Interviewer: The target is a CRAL-TRIO domain-containing protein from a viral metagenome: MNGIIVDKNIMTIDIITLLNLRSNNISDNTIINHISSFLQSINVLIINIGKTLTISKIEKNLSFIKKIAIMFYSFQDLNIKSCKLINTPSSFSSIFKFVKPLLTKNALDVIEFEAAPKSECLF

The starting binder is a nanobody: EVQLVESGGGLVQPGGSLRLSCAASGRPISRYNMGWFRQAPGQEREFVALISKGGDRTDYSDSAKGRFTISRDNAKNTVYLQMNSLKPEDTGVYFCAAVQSIENLRIYWGQGTQVTVSS

Structure prediction before any mutation:
């Protein structure tokens, strides 16, 4: 599936590409089921946010973002050891700081910064 | 649905102080984590401060630490931002924000209040 790359134990997700699939009438469940099929076999999650992602774009896709968040939250006790956010715009980092207190300690323990551009996993 | 209305913005000289208020209606703010964001012209909104629904946790952006204080008064259904030692780079529209939970992940925004720090 475009926007999802699995190499051994590493999954890379391109958020902008997934949002484009939704715009081309790919169902949320199709995307969620595809990601979900690999979560048991991966240790590392890399999420490419994309420098053009805005607060407005996040809000317009909020139902999908909630489904992604619930999927990762439901698999919190899985073997994911690291979650890195890359190419994050400042708008995303600001939203993450605001929602960070809603996350569980276990979710926060797997989040790490990556060198510039640097960010935290949000879901 | 919670509605948020900011007030207390204005023109102030560098080094001055300003207190913003965010009056909430429709829902008690005791159910929400509350925060402030700001937006300079041509920029995206940026995080300034948050206060947890219990009031026991606060957090600030690096630029706000030591100068700004967020507080809440649940009896008045109001959130405040005390801004001291203001600088020209603090200029922008300040938005109040509310979020309840990861399960109800929706951010409610106010309309914003203008703060201008200029000689």
């Amino acid at each position: 599936m475009n926007g999802i790359i699995v190499d051994k134990n590493i999954m890379t997700i391109d958020i902008i590409t997934l949002l484009n699939l939704r715009s081309n009438n790919i169902s949320d469940n199709t995307i969620i089921n595809h990601i979900s099929s690999f979560l048991q076999s991966i240790n590392v999650l890399i999420i490419n946010i994309g420098k053009t992602l805005t607060i407005s774009k996040i809000e317009k896709n909020l139902s999908f973002i909630k489904k992604i968040a619930i999927m990762f939250y439901s698999f919190q006790d899985l073997n994911i050891k690291s979650c890195k956010l890359i190419n994050t715009p400042s708008s995303f980092s600001s939203i993450f700081k605001f929602v960070k207190p809603l996350l569980t300690k276990n979710a926060l323990d797997v989040i790490e910064f990556e060198a510039a551009p640097k960010s935290e996993c949000l879901f | 649905e919670v509605q948020l209305v900011e007030s207390g913005g204005g023109l102030v000289q560098p080094g001055g102080s300003l207190r913003l208020s965010c009056a909430a209606s429709g829902r008690p703010i005791s159910r929400y984590n509350m925060g402030w964001f700001r937006q300079a012209p041509g920029q995206e909104r940026e995080f300034v401060a948050l206060i947890s629904k219990g009031g026991d946790r606060t957090d600030y952006s690096d630029s706000a630490k030591g100068r700004f204080t967020i507080s809440r008064d649940n009896a008045k259904n109001t959130v405040y931002l005390q801004m001291n030692s203001l600088k020209p780079e603090d200029t922008g529209v300040y938005f109040c924000a509310a979020v309840q939970s990861i399960e109800n992940l929706r951010i409610y925004w106010g309309q914003g209040t203008q703060v201008t720090v200029s000689s």

Where do they meet?

Designer: At a mostly helical site, where the binder's framework, CDR2 and CDR3 cover target Ile95, Phe98, Pro101 and Leu102. Numbering is sequential along each chain, not an antibody scheme. Every structure and binding outcome here is computed rather than measured.

Interviewer: Does the first trial, I107P, enhance predicted affinity?

Designer: No, it is greatly diminished. Binder Ile107, in CDR3, rests against target Ile95 and Phe98, whereas the proline variant cannot be placed reliably. Proline probably removes useful hydrophobic bulk and constrains the backbone.

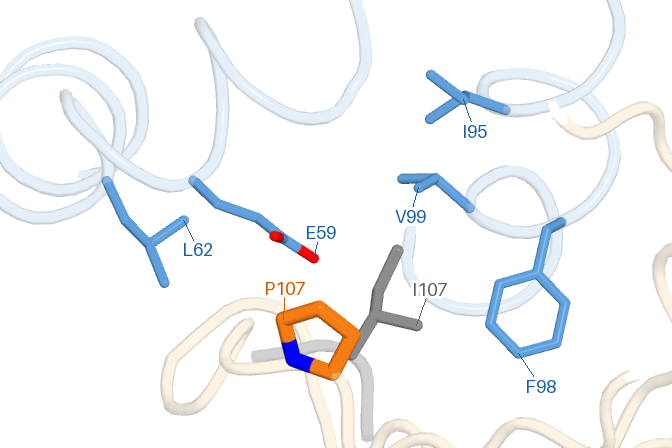
I107P near target Ile95 and Phe98, with the old side chain gray, the new one orange and target residues blue. Only one of the repeated predictions is pictured each time, with dashes for its possible hydrogen bonds; some don't hold up in repeat predictions, and the text doesn't count them.

Interviewer: If we make R106L, do we lose affinity?

Designer: Yes, predicted affinity falls sharply. CDR3's Arg106 lies against target Leu62, while leucine finds no lasting contact. Arginine's reach or charge may matter here.

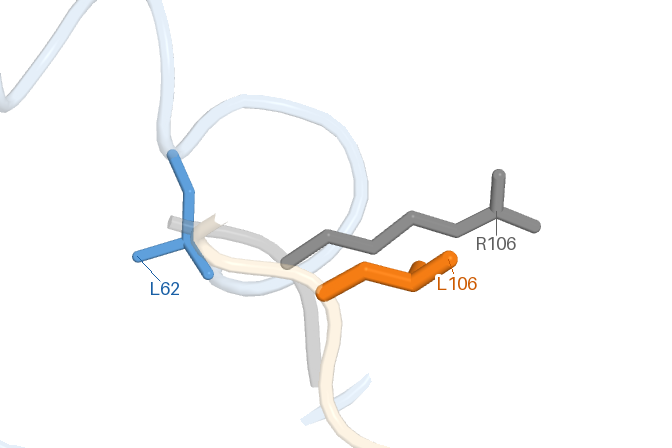
R106L beside target Leu62.

Interviewer: If the binder carried L50R+L105Q, would binding get stronger?

Designer: No, it is expected to weaken greatly. CDR2's Leu50 covers target Phe98 and Pro101, while CDR3's Leu105 only grazes the target. The variant has no dependable placement. A charge against that hydrophobic patch is a plausible cause, but neither replacement is tested alone.

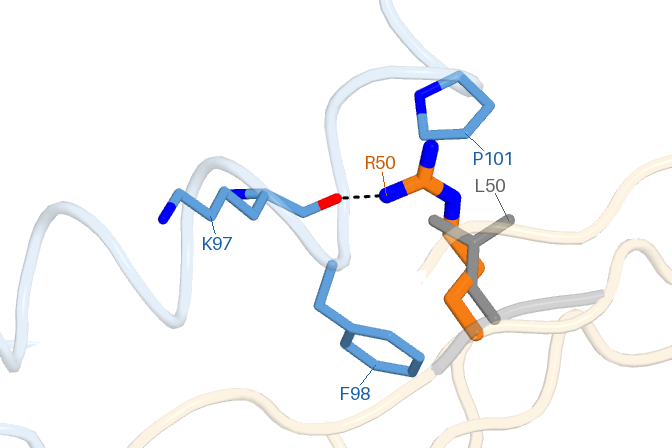
L50R near target Lys97, Phe98 and Pro101.

Interviewer: Does R57K+L105N cost us any binding?

Designer: No, it gains predicted binding and becomes the best design so far. In CDR2, Lys57 gives up arginine's contact with target Pro101. Binder Asn105, like leucine, only skims target Leu62, Lys66 and Leu102, though its amide may suit this partly charged edge better.

The binder also shifts. Its Asn33 meets target Phe98 and hydrogen-bonds to that residue's backbone, its Phe37 reaches target Ile55, and its Phe47 loses a backbone hydrogen bond to target Ser94. Neither replacement can take sole credit.

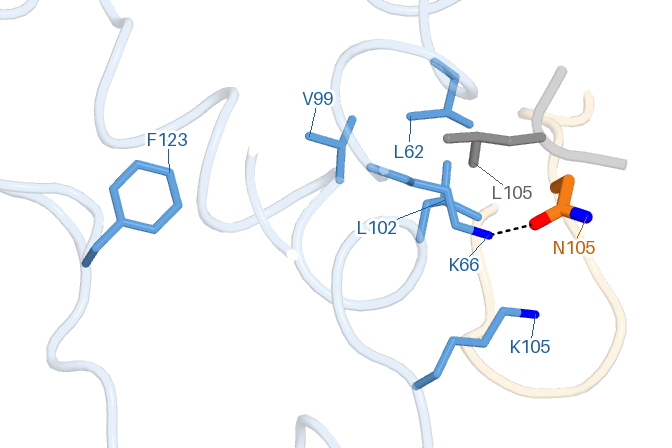
L105N near target Leu62, Lys66, Leu102 and Lys105.

Interviewer: With both carried forward, does I107E enhance affinity?

Designer: No, predicted affinity drops steeply. After the shift, binder Ile107 lies against target Ile55 and Glu59. Glutamate leaves the docking uncertain, probably because it sacrifices hydrophobic contact and brings like charges together.

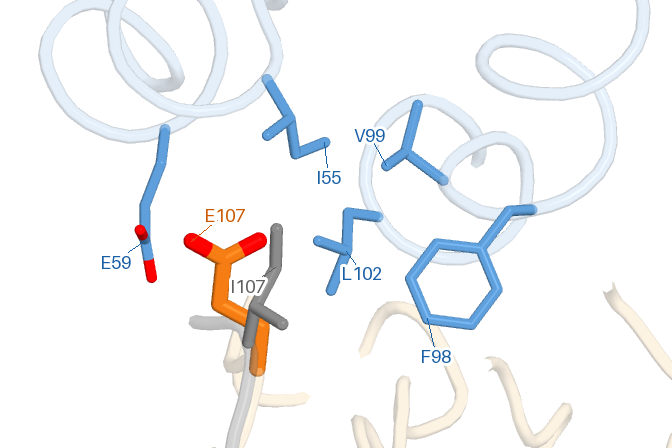
I107E laid onto the earlier pose, near target Ile55 and Glu59.

Interviewer: If we make V99L, do we lose affinity?

Designer: Yes, a large loss is predicted. CDR3's Val99 nestles among target Phe98, Val99, Pro101 and Leu102. With leucine, no convincing complex emerges, suggesting little room for a larger side chain.

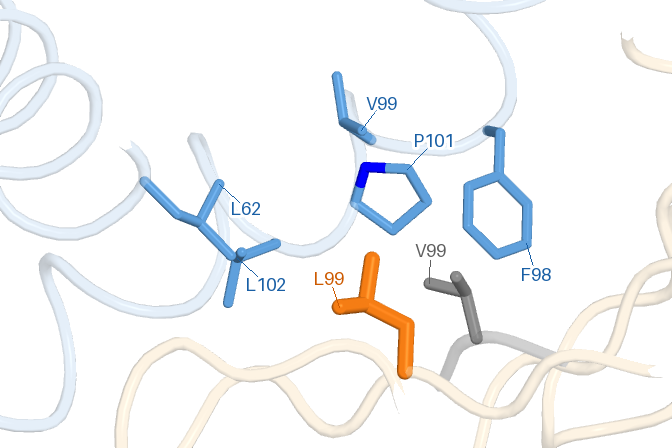
V99L among target Phe98, Val99, Pro101 and Leu102.

Interviewer: Would N105Y make binding stronger?

Designer: No, modelled binding weakens instead. Binder Asn105 touches the target only lightly, whereas tyrosine hydrogen-bonds to target Lys66 and Asn106 and leans on target Lys105. These added contacts do not explain the loss.

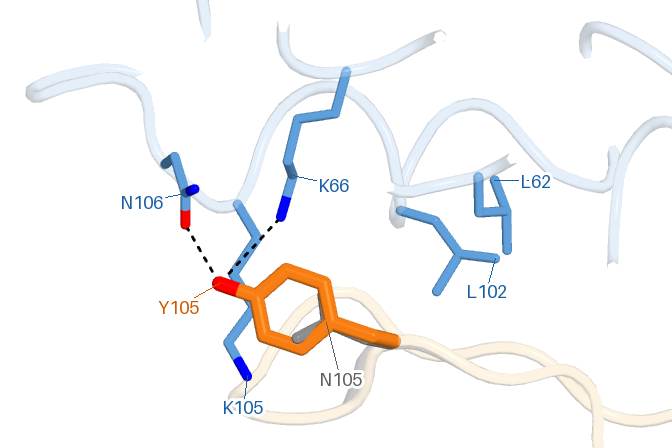
N105Y near target Lys66, Lys105 and Asn106.

Interviewer: Does N104D cost us anything?

Designer: No, predicted binding improves, making this the best design so far. CDR3's Asn104 merely brushes target Leu102, while aspartate forms a backbone hydrogen bond to target Lys66. Binder Ile102 gains backbone hydrogen bonds to target Lys66 and Pro101, and framework Arg45 meets target Ile55. A negative charge near the lysine may help settle the loop.

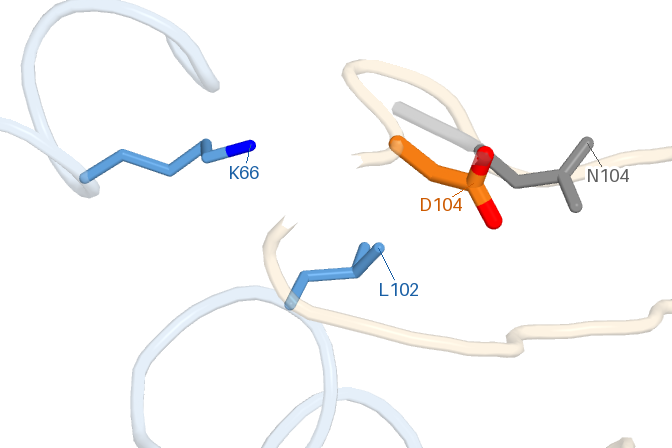
N104D beside target Lys66 and Leu102.

Interviewer: With Asp104 kept in the binder, does N105Y enhance affinity?

Designer: No, computed affinity is diminished. Binder Asn105 now hydrogen-bonds to target Lys66, and tyrosine trades that for glancing contacts. Binder Ile102 also loses its backbone hydrogen bonds. Both tyrosine trials suggest that a bulky ring suits this loop poorly.

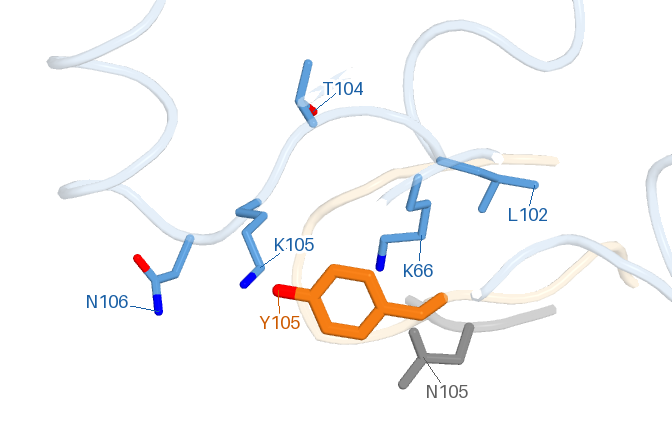
N105Y near target Lys66, Leu102 and Asn106, with the old binder laid onto the new pose.

Interviewer: If we make S101D+N105L, do we lose affinity?

Designer: Yes, predicted affinity falls a long way. CDR3 position 101 stays marginal to the interface, while binder Leu105 exchanges the hydrogen bond to target Lys66 for contact with Leu62. The binder shifts, recovering some starting framework contacts but losing the bonds from its Asn33 to the target backbone. Either replacement could be responsible.

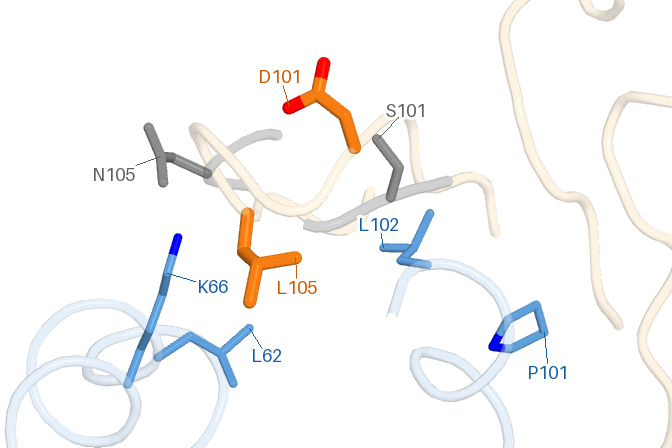
S101D+N105L near target Leu62, Lys66, Pro101 and Leu102.

Interviewer: If the binder carried S101A, would it bind more strongly?

Designer: No, it is predicted to bind more weakly. Alanine sits against target Pro101 more fully than serine does, but binder Ile102 and Asp104 lose their backbone hydrogen bonds to target Lys66. Serine may support the loop shape that allows them.

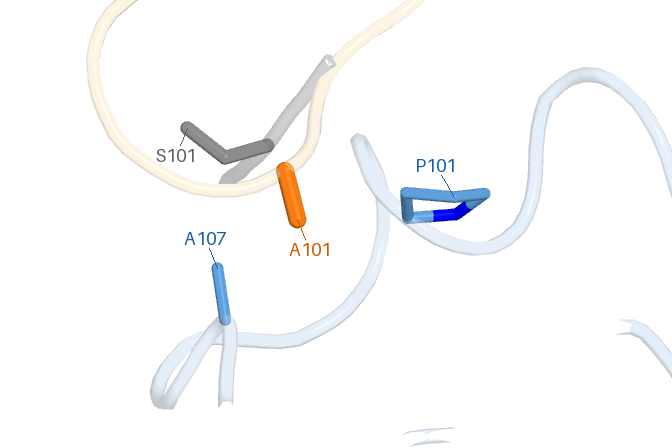
S101A near target Pro101 and Ala107, with the old binder laid onto the new pose.

Interviewer: Does V99I+I107R cost us binding?

Designer: Yes, much of the predicted binding is lost, and the variant has no reliable placement. Binder position 99 grows beside target Phe98, while position 107 puts a charge where isoleucine meets target Ile55 and Glu59. Any attraction to that glutamate seems insufficient, though the two effects cannot be separated.

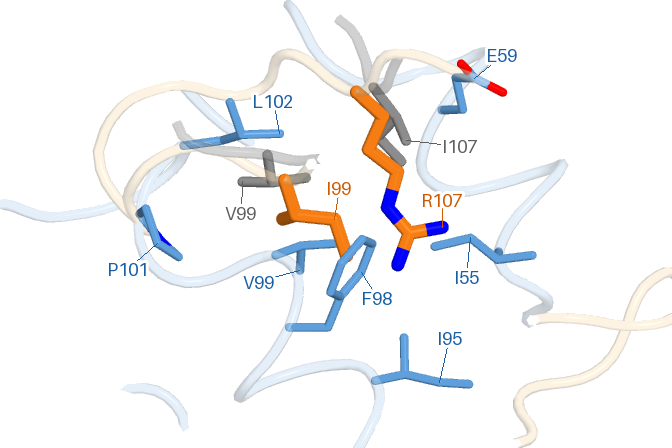
V99I+I107R laid onto the earlier pose, near target Ile55, Glu59, Phe98 and Leu102.

Interviewer: Does the M34L+V99I variant show enhanced affinity?

Designer: No, its modelled affinity is much lower. CDR1 position 34 hardly reaches target Phe98 with either side chain. Binder Ile99 lacks valine's contact with target Pro101, and binder Asn33 loses its bonds to the backbone of target Lys97 and Phe98. Crowding at 99 would fit the V99L result, but M34L may contribute.

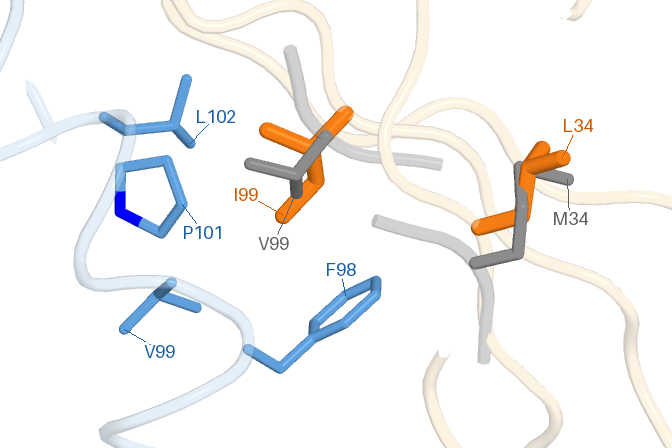
M34L+V99I near target Phe98, Pro101 and Leu102.

Interviewer: If we make R106L on the best design so far, do we lose affinity?

Designer: Yes, the predicted loss is again large. Binder Arg106 now only grazes target Leu62 and Leu102, yet leucine leaves the complex uncertain. Such faint contacts do not explain the effect.

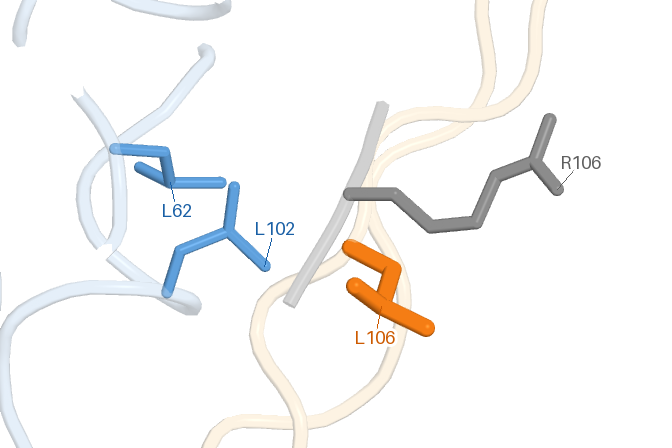
R106L laid onto the earlier pose, near target Leu62 and Leu102.

Interviewer: Would I102V strengthen binding?

Designer: No, predicted binding stays about the same, so CDR3 keeps Ile102. Valine preserves the backbone hydrogen bonds to target Lys66 and Pro101 and the contacts along target Leu102 to Lys105. Isoleucine's extra carbon appears dispensable.

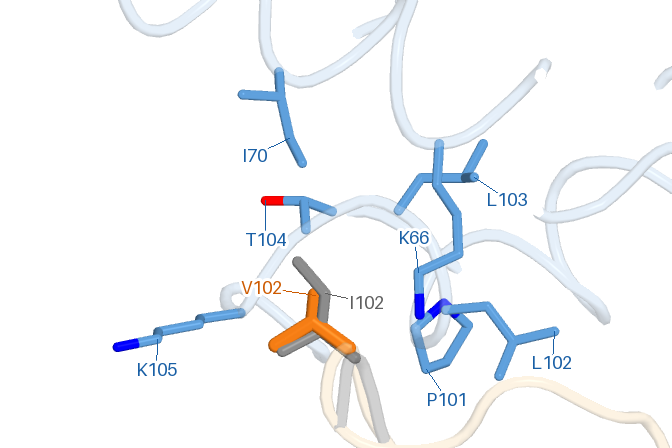
I102V near target Lys66 and Pro101 through Lys105.

Interviewer: Which design is best overall?

Designer: The one carrying R57K+N104D+L105N, which has a confidently modelled interface and is predicted to bind far better than the start: EVQLVESGGGLVQPGGSLRLSCAASGRPISRYNMGWFRQAPGQEREFVALISKGGDKTDYSDSAKGRFTISRDNAKNTVYLQMNSLKPEDTGVYFCAAVQSIEDNRIYWGQGTQVTVSS

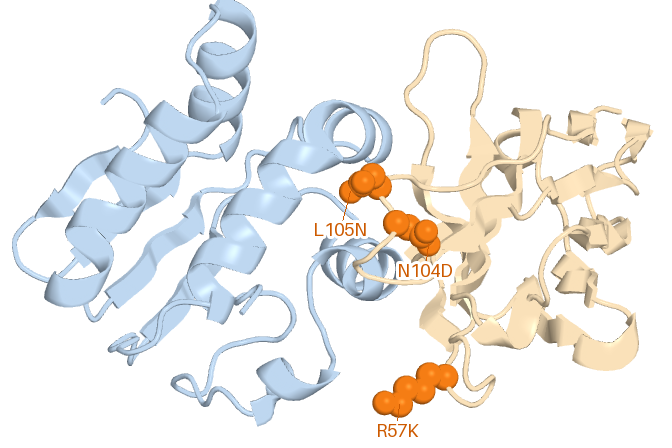
The final complex, with the target pale blue, the binder pale orange and the R57K+N104D+L105N side chains as orange spheres.

Interviewer: What does this target want from a binder?

Designer: The predictions favor a closely fitted hydrophobic center. Binder Phe37, Leu50, Ala97 and Val99 surround target Phe98, binder Phe47 covers target Ile95, and binder Ile107 and Trp109 meet target Ile55 and Glu59.

Around that center, they favor polar anchors. Binder Asn33 bonds to the target backbone, and binder Asp59 forms a salt bridge with target Lys97. CDR3 engages target Lys66 with isoleucine or valine at 102, aspartate at 104 and asparagine at 105.

They also favor keeping binder Ser101 and Arg106 despite their slight contacts, and avoiding proline or charge at 107, anything larger than valine at 99, tyrosine at 105 and, less certainly, arginine at 50.